Side-chain replacements in a minibinder against the TonB C-terminal region

The target was the C-terminal region of a TonB protein from Aquimarina.

Target sequence: MIKRVYYISILVFTLFSCDNLVLKKENQKQVLKEKWNEIDKNQVDEPPLFEACKHVSEEEIELCFHNTINEQIGNYLQDQTITVKEPINDTIWVPLLITKDGDIVLEDFLVPDIITSQIPDFKDILEESIDNLPNVEPAHTRSTPVNTRYKLPLVISIN

Starting binder: SLARRVRELLRIVLRRAYRRRMRRMIRERYGLNPDDYEEEVEEVAREVAEERVEEIMRSVESQGLFAMQSLAAFLQQKAQNQ

All structures and effects described here were predicted by computation and judged at the binding interface, rather than measured.

The first variant carried Q69L/F74Y in the binder's third helix, and was predicted to bind about as well as the starting design. Neither could be placed reliably on the target, so there were no contacts to compare. The starting design remained the parent sequence, the best design so far and the basis for the next variant.

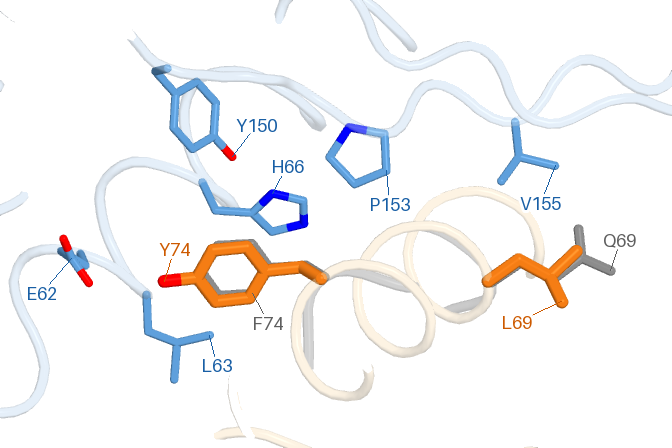
Q69L/F74Y near target E62, L63, H66, Y150, P153 and V155, with old side chains in gray, new ones in orange and target residues in blue. Throughout, dashed lines are the polar contacts of just the one model drawn; only those that persist from model to model count as bonds in the text.

With N33D, in a binder loop, predicted affinity was essentially unaltered. Exchanging an amide for a negative charge left the binding mode unresolved, and the replacement was not kept.

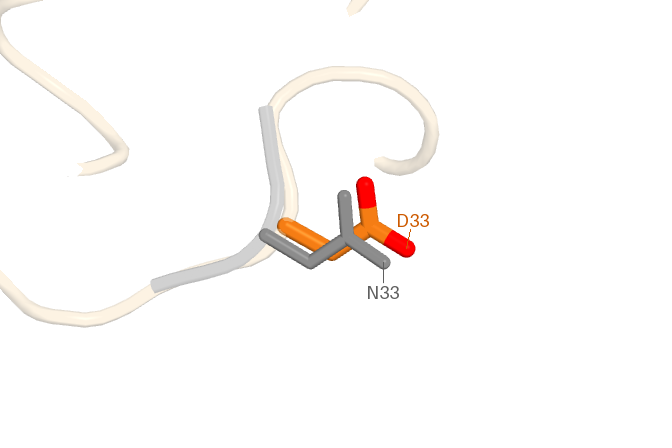
N33D, with no target residue near enough to be drawn.

Next to the parent sequence, the L32V variant was modelled to bind about equally well. Shortening this neighbouring loop residue gave no dependable placement either, and it was set aside.

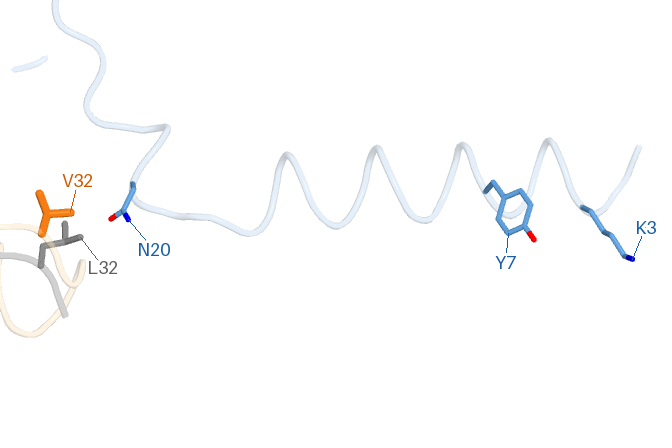
L32V with target K3, Y7 and N20.

The computed interaction of A17Y/E47L, spanning the binder's first and second helices, lost strength against the parent sequence. The pair added an aromatic ring and removed a charge, but the placement was too uncertain to explain the loss. Both were dropped.

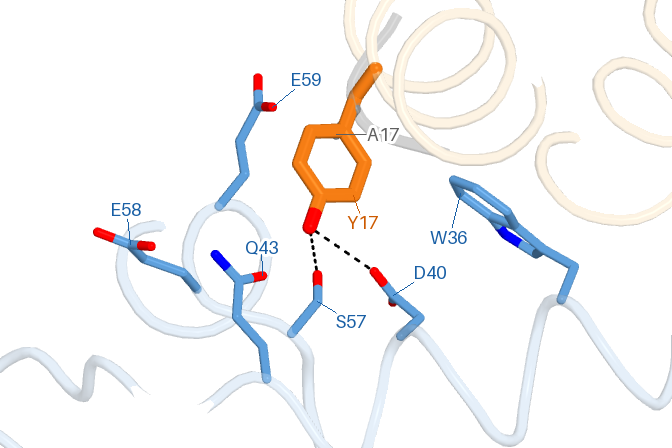
A17Y with target W36, D40, Q43, S57, E58 and E59.

Y18R/R24Y, in the first helix, was predicted to leave binding about the same. Where the parent sequence had no reliable contacts, binder R18 lay against target W36 and formed a salt bridge with target E59, while binder Y24 found no steady partner. That charge pairing brought no net gain in this combination, and the pair was not retained.

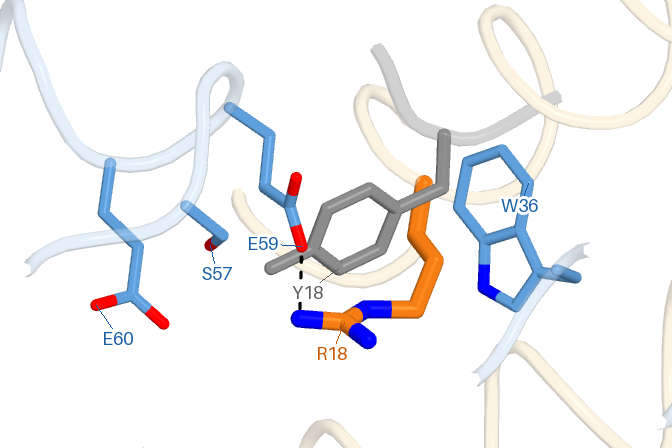
Y18R with target W36, S57, E59 and E60.

For Q77N, in the third helix, expected affinity hardly moved. The shorter amide rested against target W93, but the original glutamine had no trustworthy position for comparison. The parent sequence stood.

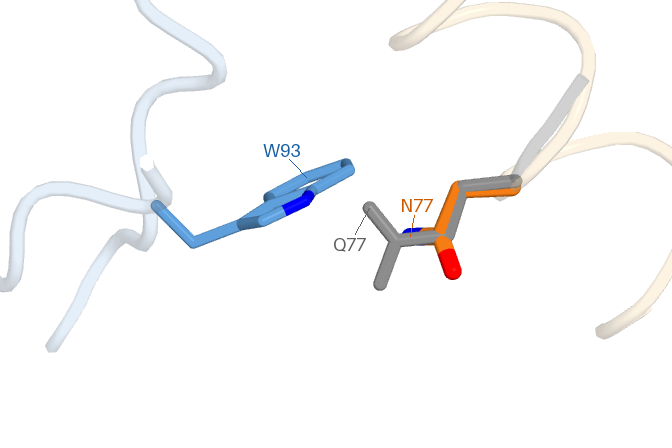
Q77N with target W93.

The E39T variant, altered in the second helix, was computed to bind roughly as well as the parent sequence. Trading the acid for a small polar side chain left the placement undefined, so the glutamate stayed.

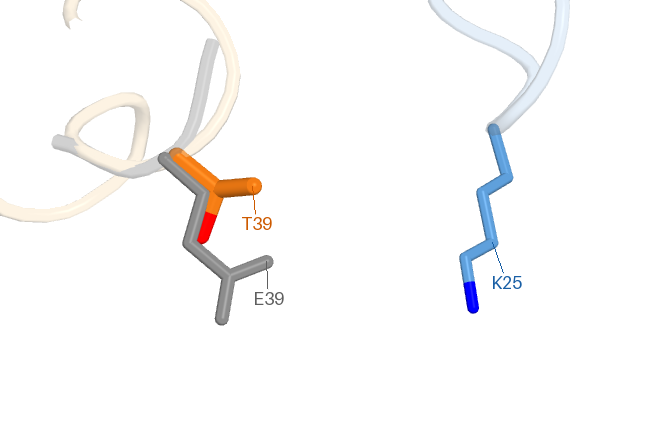
E39T with target K25.

With R24H/Y37D, in the first and second helices, the modelled interaction weakened. Both replacements made the binder more negative, but no reliable contacts connected that to the result. Neither was carried forward.

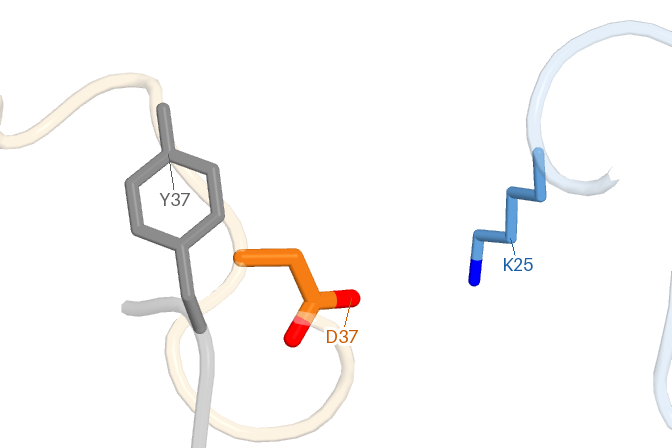
Y37D with target K25, the old binder overlaid on the new pose.

R24H/Q69W, in the first and third helices, was predicted to make a poorer binder and was discarded. Its placement was again uncertain. R24H had now appeared in two weaker variants, although never alone, so the losses could not be assigned to it.

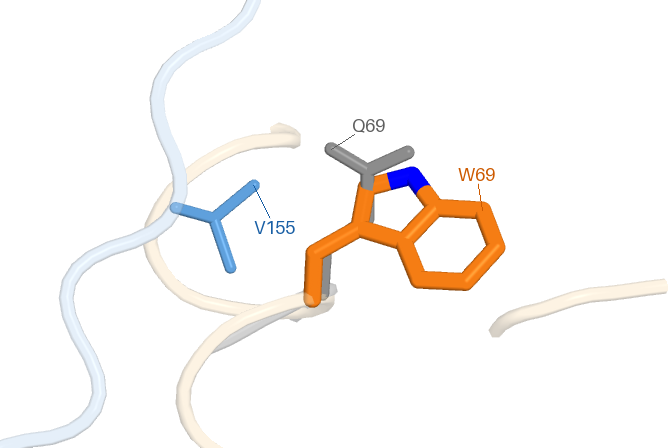
Q69W with target V155.

For Q69R/L71K, both in the third helix, predicted affinity was compromised. The pair added positive charge and removed a hydrophobic side chain, with no settled binding mode to show which mattered. The starting design remained the parent sequence.

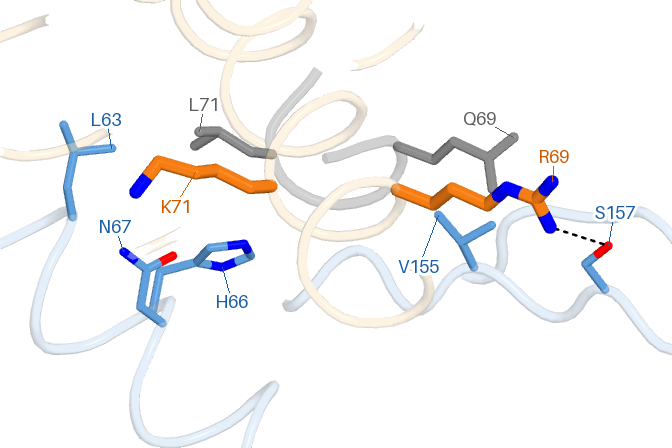
Q69R/L71K with target L63, H66, N67, V155 and S157.

Next to the parent sequence, the third-helix variant F66N/Q69R was modelled to bind far better. The binder now had a defined placement, in which its N66 and R69 both lay against target V155 and R69 hydrogen-bonded to target N89. Arginine plausibly suited these strand residues because its long stem can cover a hydrophobic side chain while its tip donates a hydrogen bond. Yet Q69R had also been in the preceding, weaker variant, and neither replacement was tested alone, so the gain belonged to the pair. This variant became the parent sequence.

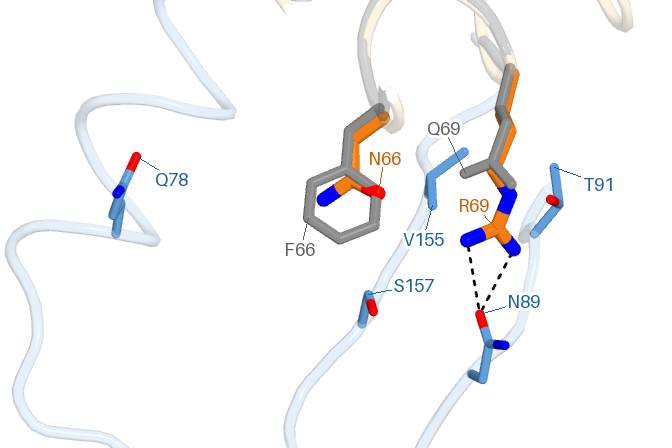
F66N/Q69R with target Q78, N89, T91, V155 and S157.

The computed interaction of Y18H/S59K gained strength over that parent sequence. In the first helix, binder H18 preserved the tyrosine's contacts with target W36 and E59 and added a hydrogen bond to W36. Binder position 59, in the second helix, had no steady contact as serine or lysine. Nearby, binder R21 moved from target K41 to I39, while binder M25 and R29 lost touch with target W36 and I39, respectively. The new hydrogen bond was a plausible source of the gain, but the replacements were not separated, and both were carried forward.

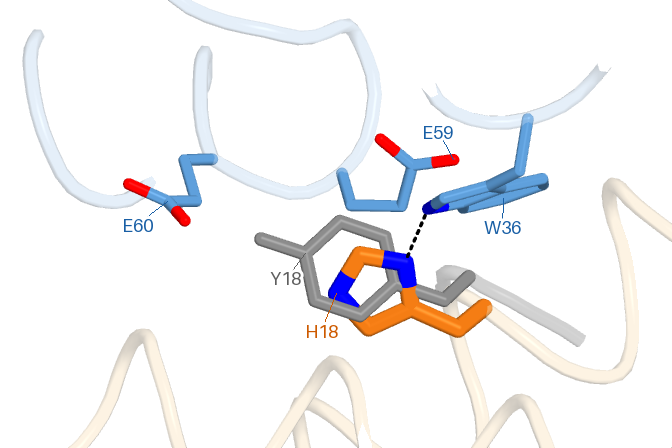
Y18H with target W36, E59 and E60.

I56W, in the second helix, was predicted to make a far better binder. Isoleucine had reached only target L63, whereas tryptophan covered target L63, C64 and N67 and hydrogen-bonded to target E60. Binder L10 and L14 also closed onto target L63 as binder L71 left it, and binder R29 regained target I39. The broad indole ring, with its hydrogen-bond donor, appeared well matched to a hydrophobic patch edged by an acid. W56 joined the parent sequence.

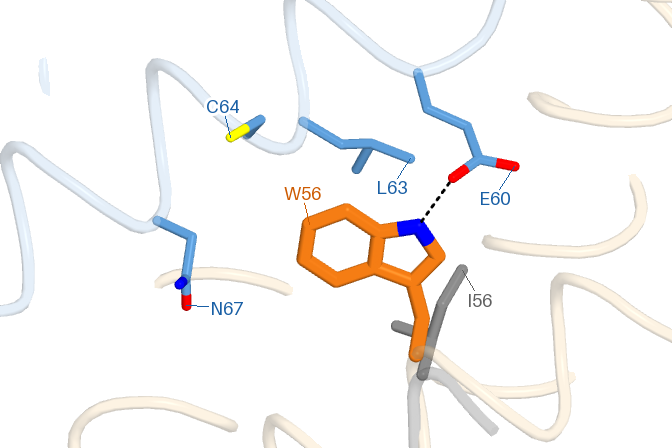
I56W with target E60, L63, C64 and N67.

For E40Q, also in the second helix, expected affinity was severely compromised. Binder E40 had rested against target Q28, while the glutamine only grazed target W36 in a shifted pose. Binder H18 and R21 lost their packing against target W36, and binder I26 lost target L32, although binder L14 gained target E60. The glutamate had shown no salt bridge, so the cost probably came from the wider rearrangement. The replacement was rejected.

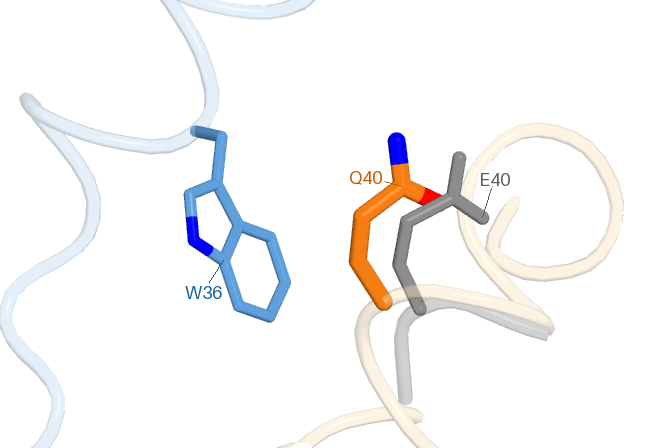
E40Q with target W36, the old binder overlaid on the new pose.

The W56F variant was modelled to bind far worse than the parent sequence. Phenylalanine still met target E60 and L63, but lacked the hydrogen bond and no longer reached target C64 or N67. Binder Q63 also lost its hydrogen bond to target N67, while binder V44 gained contact with target L32. An aromatic ring alone was apparently insufficient without the indole's reach and donor group, and tryptophan was retained.

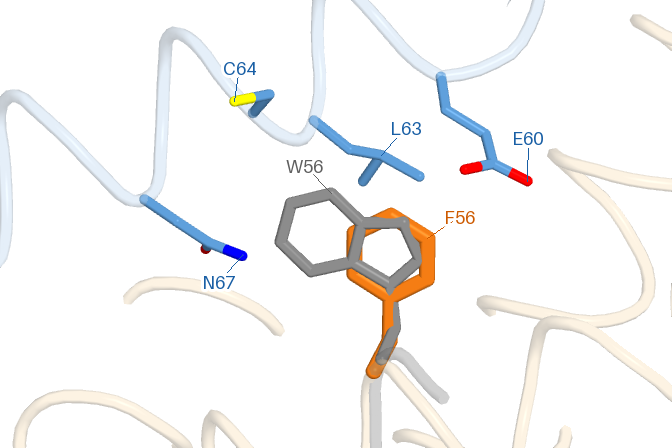
W56F with target E60, L63, C64 and N67.

With N66F/K78L, in the third helix, the predicted interaction lost much of its strength. The restored phenylalanine lay against target N70 and G74 instead of V155, and the leucine only brushed target E62, where lysine had formed a salt bridge. Contacts from binder R29 to target I39 and from binder A73 to target W93 also disappeared. Either the lost charge pair or the bulkier residue at binder position 66 could have been responsible, and neither replacement was kept.

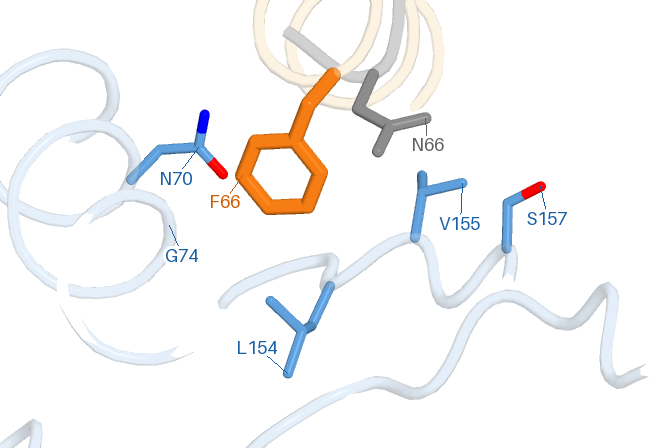
N66F with target N70, G74, L154, V155 and S157.

M25W/S70T, in the first and third helices, was predicted to make a far poorer binder. Tryptophan added target L32 and K35 to the methionine's contact with target I39. Binder S70 had hydrogen-bonded to target H66, N70 and the backbone of P153, whereas threonine merely leaned on N70 and bonded to the backbone of target V155. Binder L10 and L14 lost target L63 and binder R29 lost target I39, though binder Q63 gained target E71. Threonine's extra methyl group may have disturbed a close polar fit, or the tryptophan may have displaced the first helix. The pair was dropped.

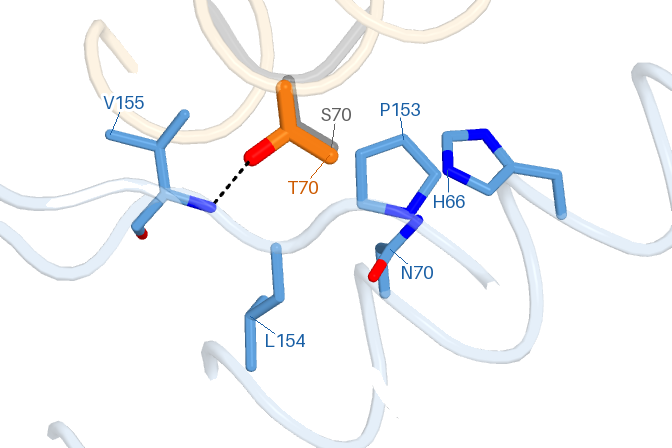
S70T with target H66, N70, P153, L154 and V155.

For L10V/W56V, in the first and second helices, computed affinity fell sharply. Binder V10 no longer held the leucine's contact with target L63, and binder V56 only skimmed target E60 and L63, without the tryptophan's hydrogen bond or broad coverage. Binder Q63 lost its bond to target N67 and binder F74 lost target L63, while binder V44 gained target L32. The shorter side chains probably left the patch poorly covered, consistent with W56F, although the share due to L10V was unknown. The parent sequence was unchanged.

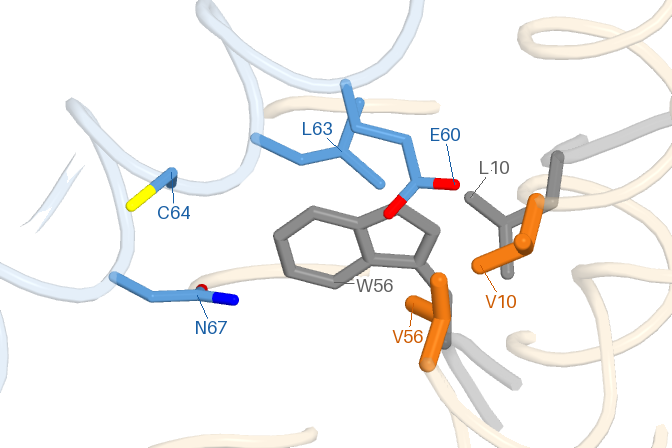
L10V/W56V with target E60, L63, C64 and N67.

The best design overall carried Y18H/I56W/S59K/F66N/Q69R. It had a confidently modelled interface and was predicted to bind far better than the starting design.

Final binder: SLARRVRELLRIVLRRAHRRRMRRMIRERYGLNPDDYEEEVEEVAREVAEERVEEWMRKVESQGLNAMRSLAAFLQQKAQNQ

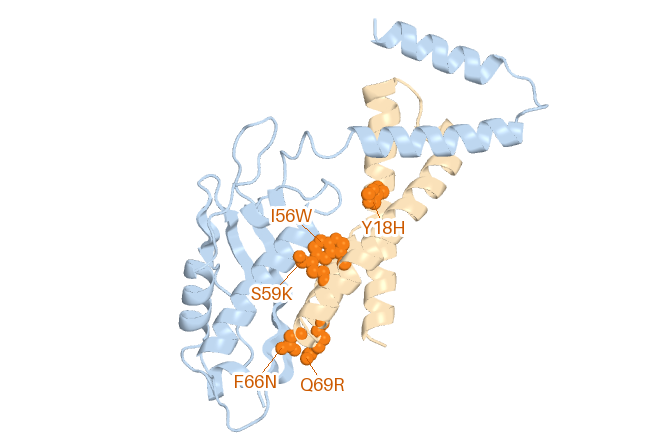
The final complex, with the target in pale blue, the binder in pale orange and side chains that differ from the start as orange spheres.

The predictions most clearly favored tryptophan at binder position 56, covering target L63, C64 and N67 and hydrogen-bonding to target E60, with binder L10, L14 and F74 also gathered around L63. Along the target's strands they favored binder N66 and R69 together, a small amide and a long hydrogen-bond donor beside target V155 and N89. Evidence from paired replacements also supported a hydrogen-bonding ring, histidine, at binder position 18 against target W36, a compact serine at binder position 70 among target H66, N70 and P153, and a positive charge at binder position 78 opposite target E62. In the final model, further salt bridges joined binder R21, R24 and R52 to the target's acidic E58 to E60 loop, and binder E39 and E47 to target K25 and K33, though their individual value was not established.

The predictions argued against smaller side chains at binder position 56, even phenylalanine, and against exchanging binder E40 for its amide. They also disfavored N66F/K78L and M25W/S70T, where added hydrophobic bulk did not make up for the salt bridge, hydrogen bonds and packing that were lost.